The target is a methyltransferase type 11 domain-containing protein from Cyanobacteriota.

Target sequence: MSETDTTPLHTLNPLDRFSDRAEAYVKYRPSYPAAAIDTLLEGLSSPVVAADIGAGTGISSRLLAERGVRVIAIEPNAAMREAAEPHPLVNFRDGTAESTQIADNSVDLVTCFQAFHWFNPEPTLLEFHRILKASGRLAVVWNNRDQEDALTAEYSRIVRQASNNHPAESRMQSVEPLLATPHFTNIREYTFIYRQELDLSGLIGRAMSVSYLPSEGAAYEQAIADLQDLYQQFRNEQGFVYMVYRTSVHLEEAV

Starting minibinder sequence: EIRVRPNNFLIIVKIYRPDGRPPVVVRLFLRDGRAYLEVAGHEVEIAPTITDRELRAAVSRFVDL

The predicted pose of the binder on its target:
């Protein structure tokens, strides 16, 4: 396994920004690698019309639109829709995953970014099938820290402990409904594994940037000590550690 | 197109088969500036950008899809 300085560092703490990294900063939250977006679009003929379900403030919708996709962004929360940065190829609508109000057989692609696990899977997949054109594509995308990486797993344990196991630190994401459904076929999963290079201040800054962690007191002091120990355990000769992320893209076609 | 990106990047592809056989696990990665595909213990050099069709063709040399 080789590693170089070609991957942009996304220091999650704004105080650690570098000007030569400014273009990469835009992917900070939620961060979806360009390769994941390119992969889910591979083989689709322009112009592509997509429904982005659970679109929130439109981060994923705009990533699709930047590649020329015309996006119907479905989000039930009016405040989220109103806060979204506009894009000429993104059209927000009220709706739910189970009832999008999009016409039958009208889109080439349905996407869910960091959202599918909140939906009732059976009626959702039926609705996605209804709105997709024949052989249209479903893409379900999740982005998570990689628990198979030793540093990243221990980091996650430290943060979870410091937050008293706050529920935001865990959430069930299951592929099983995608495997079991009769409405889609040819399931395949692409996992993009990448590293974020951090020095000690970056590691601490990343941990302390989340709102549900303490900023003072015994739990804070213990978290700092644990992160310092973690850094010393894993740092290379250049003084860096690496946080590992997994972005998973699950693709299927409508039957 | 699936692009194998420079260092700090690994792509794992799971291809599920309709008869319930275990998914085929394919790894795409860079080593010394060259792109590789690994499946079922076999490793082959590939172009840094390949299509899904090219990926499946390469995999089919070693695994029945």
């Amino acid at each position: 396994m080789s590693e170089t300085d070609t991957t942009p560092l996304h220091t999650l703490n704004p105080l650690d920004r570098f000007s030569d990294r400014a273009e990469a900063y835009v992917k900070y939250r939620p961060s979806y690698p360009a390769a994941a977006i390119d992969t889910l679009l591979e083989g689709l003929s322009s112009p592509v019309v997509a429904a982005d379900i659970g679109a929130g403030t439109g981060i994923s919708s705009r990533l699709l639109a930047e590649r020329g996709v015309r996006v119907i962004a479905i989000e039930p929360n009016a405040a989220m829709r109103e806060a979204a940065e506009p894009h000429p190829l993104v059209n927000f609508r009220d709706g739910t995953a189970e009832s999008t109000q999009i016409a039958d057989n009208s889109v080439d692609l349905v996407t869910c970014f960091q959202a599918f696990h909140w939906f009732n899977p059976e009626p959702t997949l039926l609705e996605f099938h209804r709105i997709l054109k024949a052989s249209g594509r479903l893409a379900v995308v999740w982005n998570n820290r990689d628990q198979e990486d030793a540093l990243t797993a221990e980091y996650s344990r430290i943060v979870r402990q410091a937050s008293n196991n706050h529920p935001a630190e865990s959430r069930m994401q299951s592929v099983e409904p995608l495997l079991a459904t009769p409405h889609f076929t040819n399931i395949r999963e692409y996992t993009f594994i990448y590293r974020q290079e951090l020095d000690l201040s970056g590691l601490i800054g990343r941990a302390m940037s989340v709102s549900y962690l303490p900023s003072e007191g015994a739990a804070y002091e213990q978290a700092i000590a644990d992160l310092q120990d973690l850094y010393q355990q894993f740092r290379n000769e250049q003084g860096f550690v690496y946080m590992v992320y997994r972005t998973s893209v699950h693709l299927e076609e409508a039957v | 197109e699936i692009r194998v990106r420079p260092n700090n990047f690994l792509i794992i592809v799971k291809i599920y088969r309709p008869d319930g056989r275990p998914p085929v696990v394919v790894r795409l990665f860079l080593r010394d500036g060259r792109a590789y595909l690994e499946v079922a213990g076999h490793e082959v050099e590939i172009a840094p950008t390949i299509t899904d069709r090219e990926l499946r063709a390469a995999v089919s040399r070693f695994v029945d899809l």

All structures and outcomes here are computed predictions, and none comes from a measurement.

Q: The starting minibinder is the first template, the design a candidate is made from and compared with. In the computational model, does the binder edit I15V tighten or loosen the complex with the target?

A: Neither; the modelled complex is about as tight as before. Position 15 lies in the binder's first strand, and neither isoleucine nor the smaller valine keeps up a contact with the target. Elsewhere, binder R56 loses its hydrogen bond to target N186 but also moves clear of the like-charged target R188. The template keeps I15.

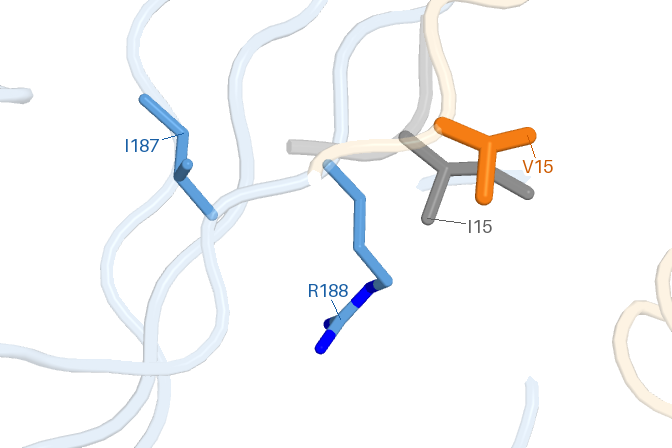
The I15V edit near target I187 and R188, with the old side chain in gray, the new one in orange and target residues in blue. Only one of the repeated predictions is pictured each time, with dashes for its possible hydrogen bonds; the discussion ignores those that don't recur across predictions.

Q: Would K14W/D52E be a predicted gain or a loss for binding to the target?

A: A gain. In the first strand, W14 keeps the lysine's backbone hydrogen bond and packing with target E189, and its ring also reaches target T191. In the first helix, E52 still hydrogen-bonds to target Y190, and the longer side chain now lies against target R188 and forms a salt bridge with it.

There are apparent costs: position 52 gives up a backbone hydrogen bond to target E42 and sits near that residue's negative charge, while binder Y16 loses a hydrogen bond to target E189. This candidate alone cannot show which edit helps. Both enter the template.

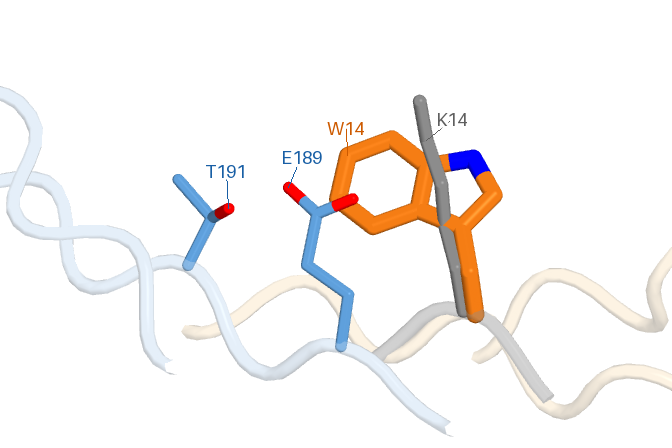
The K14W edit, with target E189 and T191.

Q: What is the expected binding outcome of I12M?

A: Probably much diminished binding. This first-strand position keeps its backbone hydrogen bond to target T191, but methionine loses the isoleucine's packing against target I193. Isoleucine branches close to the backbone and suits strands well, so a flexible, unbranched replacement may both fit and support the strand less well. I12 stays.

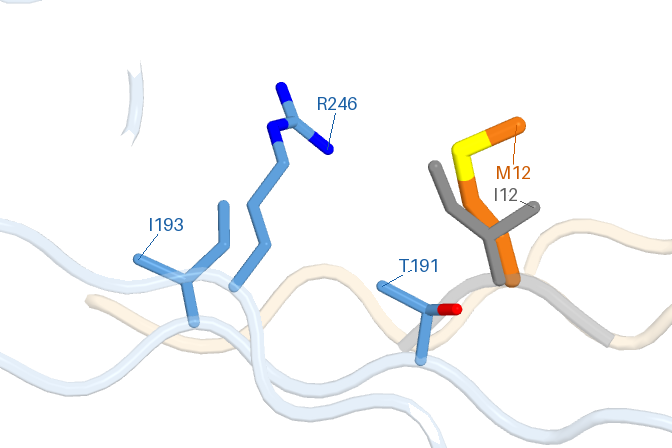
The I12M edit, with target T191, I193 and R246.

Q: Does E52Y weaken predicted binding?

A: Yes, and by a wide margin. The template's glutamate forms a salt bridge with target R188 and a hydrogen bond with target Y190. With tyrosine in this helix position, the binder cannot be placed reliably on the target, so its new contacts are unknown. A plausible cause is that a bulky, neutral ring cannot replace the charge pairing. The template keeps E52.

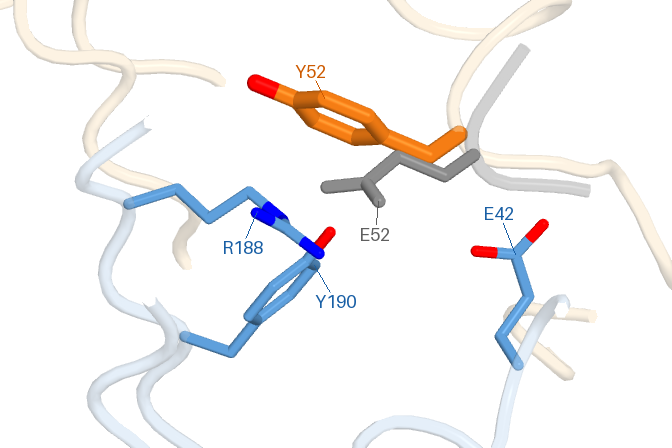
The E52Y edit, with target E42, R188 and Y190.

Q: Say L10F goes into the binder. Gain, loss, or no real change in computed binding?

A: Loss, and a large one. L10, in the first strand, meets target I193 through both a backbone hydrogen bond and side-chain packing. The candidate has no trustworthy bound arrangement to inspect. Phenylalanine is also hydrophobic, so the trouble may be shape, with a rigid ring too large for the place where the strands pair. L10 is retained.

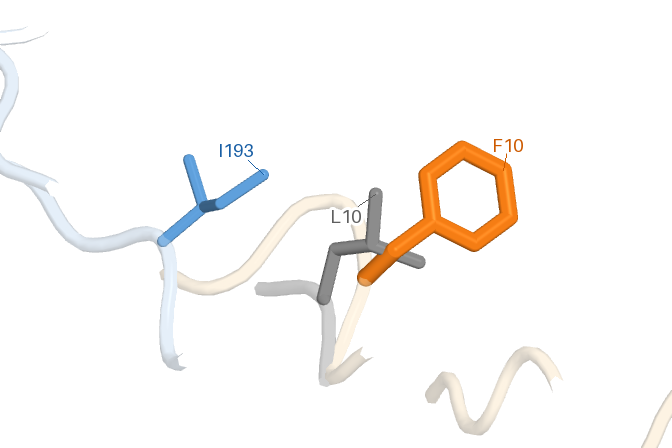
The L10F edit beside target I193, with the candidate laid onto the template's pose.

Q: In the model, does R56N tighten or loosen the complex?

A: It loosens the modelled complex greatly. R56, in the binder's first helix, hydrogen-bonds to target N186 while sitting near the positive charge of target R188. Asparagine removes that like-charge pairing, but it may be too short to reach the hydrogen-bond partner. This is only an inference, since the candidate's position on the target is uncertain. R56 stays.

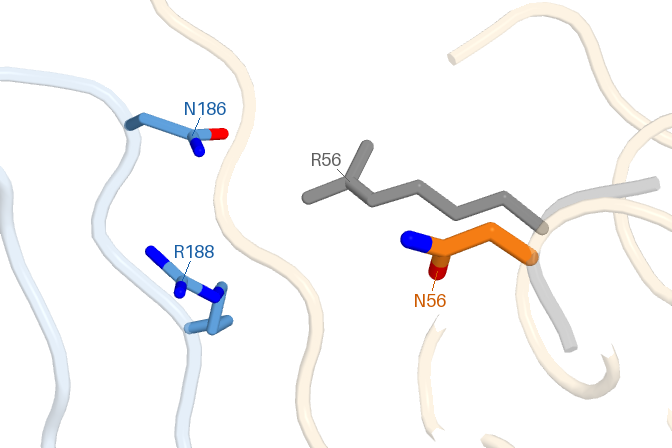
The R56N edit, with target N186 and R188.

Q: Would E1G be a gain or a loss for modelled binding?

A: A gain. The binder's first residue, in a loop, only grazes target D38, T39 and E42, both before and after the edit, so the contacts do not explain the result. That patch of the target is acidic, however, and removing a nearby glutamate may ease repulsion. G1 joins the template.

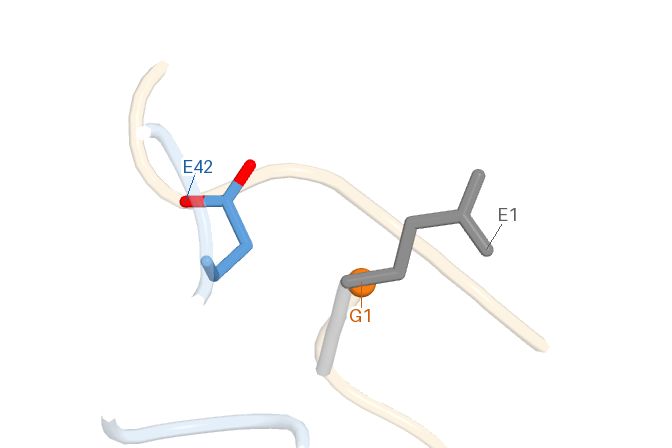
The E1G edit, with target E42.

Q: What binding outcome is expected from R5D?

A: Probably improved binding. In the template, this loop arginine merely brushes target A34 and D38, and the aspartate has no lasting contact at all. The new contacts come from its neighbours: binder R3 forms a salt bridge with target D38, and binder R3 and N8 both settle against target A35. Binder F9 loses a backbone hydrogen bond to target I193. The edit seems to act indirectly, perhaps by letting the loop present a better-placed arginine to the target. D5 is carried forward.

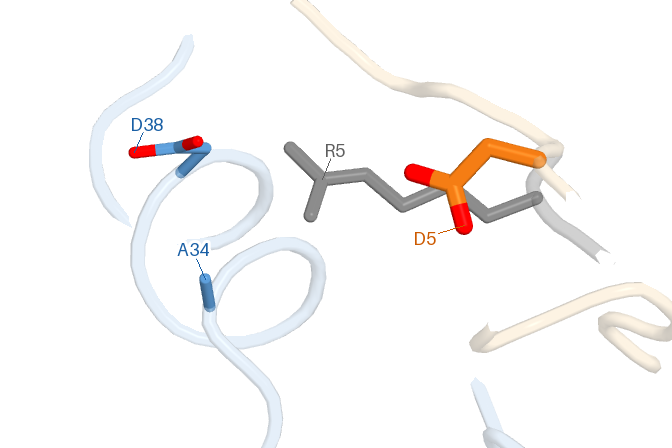
The R5D edit, with target A34 and D38.

Q: Does N7L/E52Y weaken binding in the prediction?

A: Yes, severely. Loop position 7 stays at the fringe of the interface, near target I193. Y52 rests against target R188 and keeps the backbone hydrogen bond that the current template makes to target E42, but the salt bridge to R188 and the hydrogen bond to target Y190 disappear. Along the helix, binder L55 leaves target Y190, and binder R56 leaves target N186 and R188.

Since E52Y alone also fares very badly, it is the likelier cause, although N7L is not tested separately. Neither edit is kept.

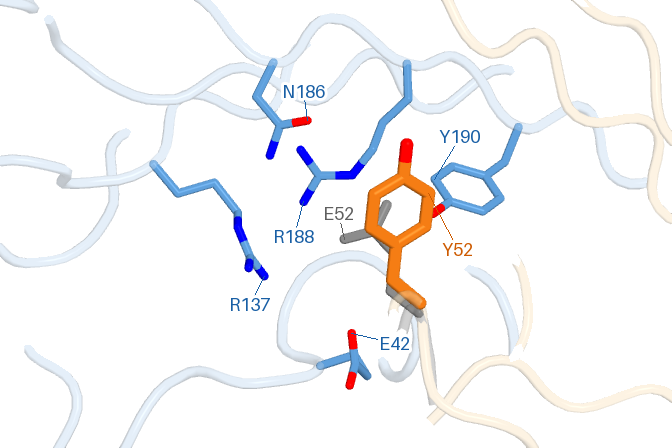
The E52Y edit, with target E42, R137, N186, R188 and Y190.

Q: Say the binder carries N8M. Gain, loss, or no real change in predicted binding?

A: No real change. In the loop just before the first strand, asparagine lies against target A35 and F192, whereas methionine touches target P33, F192 and Y194. Binder F9 gains a backbone hydrogen bond to target I193 and packing against target Y194, and binder I12 gains packing against target I193. The interface looks richer, and the contacts do not explain why no benefit follows. The template keeps N8.

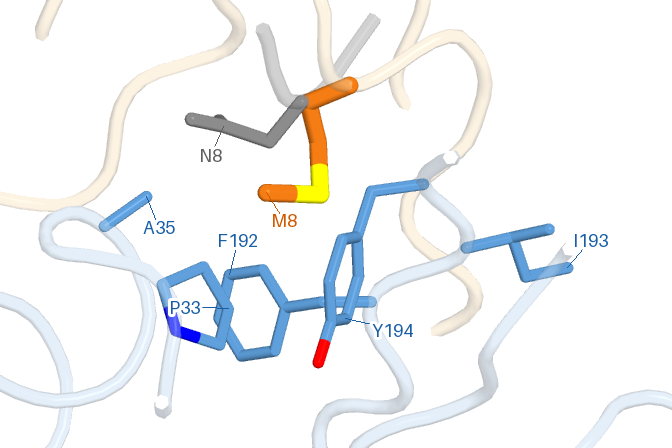
The N8M edit, with target P33, A35, F192, I193 and Y194.

Q: Does W14K tighten or loosen the computed complex?

A: It tightens the computed complex. Restoring lysine gives up the ring's contact with target T191 but preserves the backbone hydrogen bond and packing with target E189. A positive side chain may suit that acidic neighbour better, although no salt bridge appears. The result also suggests that the earlier gain from K14W/D52E comes from D52E, with the caution that the template has since changed. K14 returns to the template.

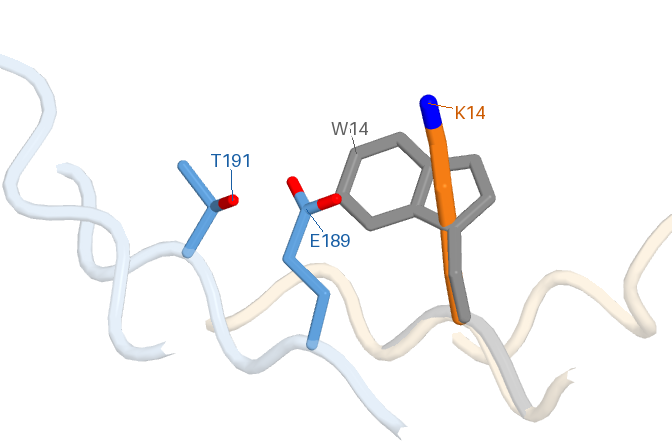
The W14K edit, with target E189 and T191.

Q: Would I2P be a gain or a loss for predicted binding?

A: Neither one. In the binder's opening loop, proline stays against target Y190 but loses the isoleucine's packing with target T39. Backbone hydrogen bonds appear from binder G1, N7 and F9 to target T39, R195 and I193, respectively, and binder E52 moves away from the charge of target E42. Against that, binder I11 and L55 no longer pack against target Y190. These shifts may cancel out, and I2 stays.

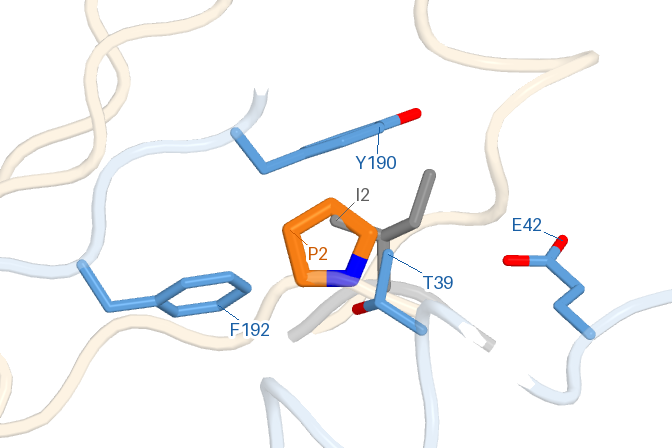
The I2P edit, with target T39, E42, Y190 and F192.

Q: With K14 now in the template, what is the expected binding outcome of N8M?

A: Probably unchanged binding. Methionine keeps the contacts with target P33 and F192 and exchanges target A35 for Y194. Binder P6 and N7 gain backbone hydrogen bonds to target R195, as does binder F9 to target I193. Meanwhile, binder R3 lets go of target A35 and D38, and binder I11 comes off target Y190. The loop appears to trade one grip for another of similar worth. The template is unchanged.

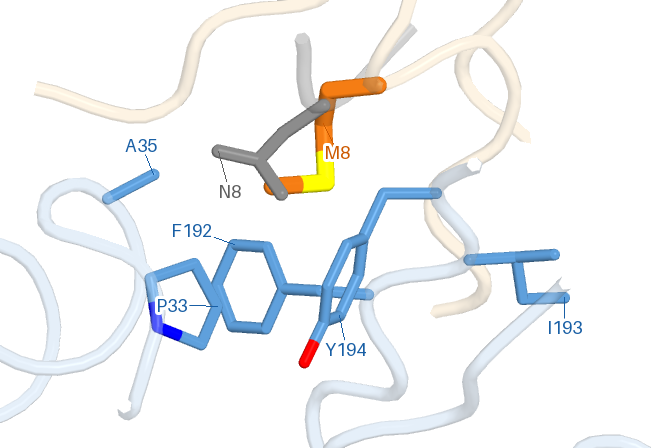
The N8M edit among target P33, A35, F192, I193 and Y194.

Q: Does K14Y weaken modelled binding?

A: Yes, it does. Tyrosine makes the same backbone hydrogen bond and packing with target E189, and binder T51 even gains contact with target E42, so the contacts alone do not account for the drop. Both tyrosine and tryptophan fare worse than lysine here, which fits a preference for a flexible, positive side chain beside the target's glutamate. K14 stays.

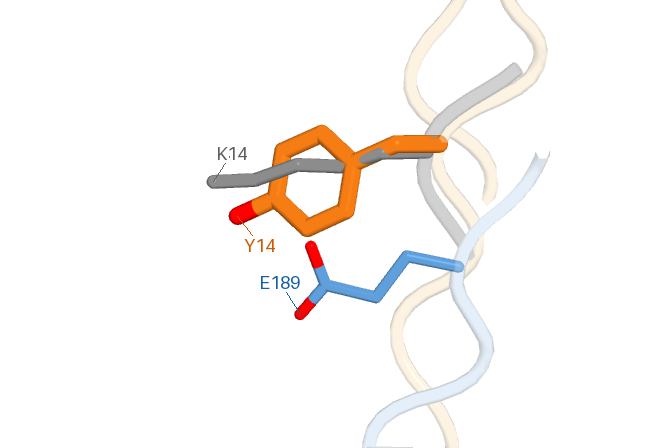
The K14Y edit, with target E189.

Q: Say L55I is built into the binder. Gain, loss, or no real change in expected binding?

A: No real change. Leucine in the first helix sits against target Y190, while isoleucine, branched nearer the backbone, scarcely reaches it. Binder R3 also loses its packing with target A35. Close contact from position 55 therefore seems dispensable. The template keeps L55.

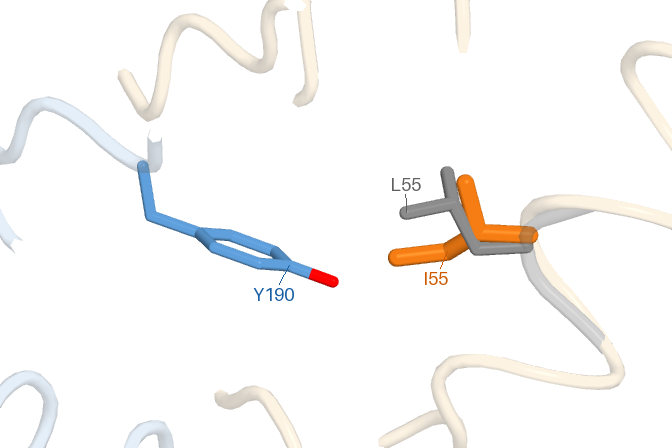
The L55I edit, with target Y190.

Q: In the computational model, does N7F tighten or loosen the complex?

A: Neither; the modelled complex holds about as well. The loop asparagine only skims target I193, Y194 and R195, whereas phenylalanine packs against Y194. Target I193 gains packing from binder I12 and loses it from binder F9. An aromatic contact at this edge of the interface may be too exposed to add much. N7 stays.

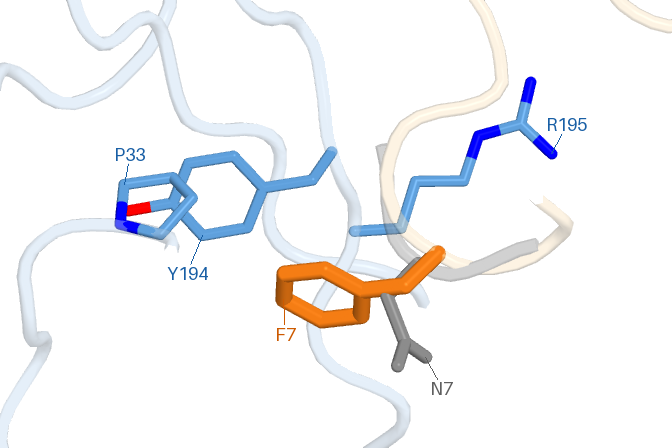
The N7F edit, with target P33, Y194 and R195.

Q: Would D5Y/N8M be a computed gain or a loss for binding?

A: Neither one. Of these loop residues, Y5 now reaches target A35, and M8 exchanges target P33 for Y194 while keeping A35 and F192. Binder F9 gains a backbone hydrogen bond to target I193 and contact with target V244, and binder T51 meets target E42. However, binder R3 loses both its packing with target A35 and its salt bridge to target D38, which may offset the additions. Neither edit is carried forward.

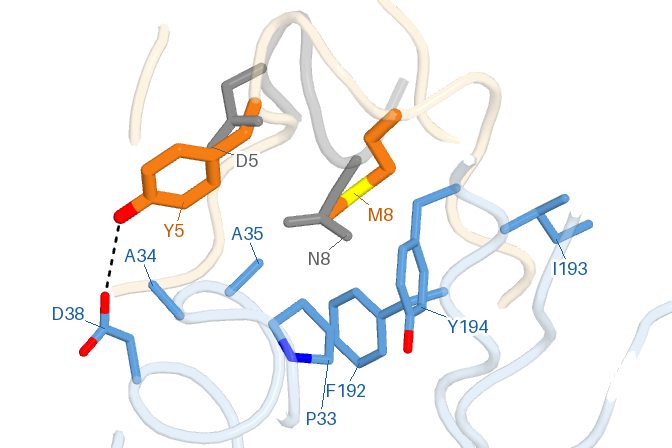
The D5Y/N8M edits, with target P33, A34, A35, D38, F192, I193 and Y194.

Q: What is the expected binding outcome of N8M/L55M?

A: Probably unchanged binding. In the loop, M8 again reaches target Y194 in place of A35, while in the helix M55 makes only slight contact with target Y190. Binder N7 and F9 gain backbone hydrogen bonds to target R195 and I193, respectively, and binder I12 packs against the latter. Binder R3 loses target A35 and D38, and binder I11 loses target Y190. This looks like another even exchange, and the template stands.

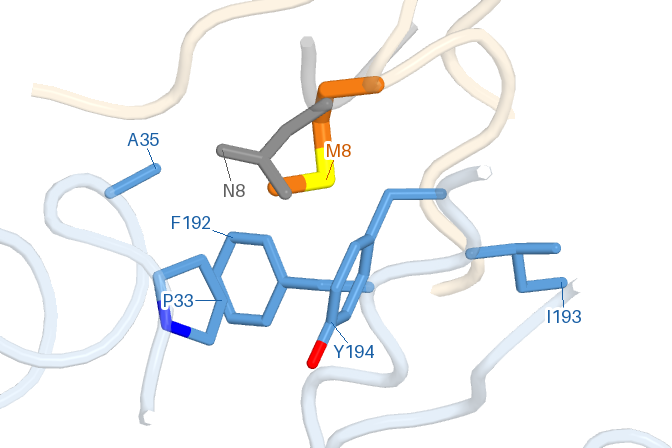
The N8M edit, shown with target P33, A35, F192, I193 and Y194.

The best design overall is the template reached with W14K. It differs from the start by E1G/R5D/D52E, is predicted to bind far better, and has a confidently modelled interface.

Final sequence: GIRVDPNNFLIIVKIYRPDGRPPVVVRLFLRDGRAYLEVAGHEVEIAPTITERELRAAVSRFVDL

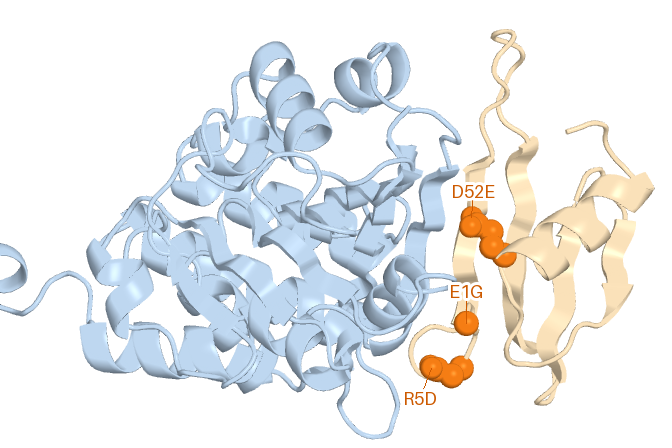
The whole final complex, with the target in pale blue, the binder in pale orange and the side chains that differ from the start as orange spheres.

The predictions favor a binder whose strand pairs with the target's, with backbone hydrogen bonds from binder L10, I12, K14 and the adjoining loop residue Y16 to target I193, T191, E189 and I187, respectively. Positions 10 and 12 do best with branched aliphatic side chains, and position 14 with lysine. Hydrophobic residues fill in around this pairing: binder I2, I11 and V13 cover target Y190, I11 also meets target F192, binder F9 lies against target I193 and R195, and binder Y16 against target L179 and I187.

In the binder's helix, the predictions favor glutamate at 52, to reach target R188 and Y190, and arginine at 56, to reach target N186, even though each sits near a like charge. In the opening loop they favor glycine over glutamate at 1 and aspartate over arginine at 5, with binder R3 pairing with target D38.

The edits to avoid, by these predictions, are the aromatic replacements tried at binder positions 10, 14 and 52, methionine at 12 and asparagine at 56. Positions 15 and 55 tolerate similar hydrophobic side chains, while larger hydrophobic ones at 5, 7 and 8 rearrange contacts without improving predicted binding.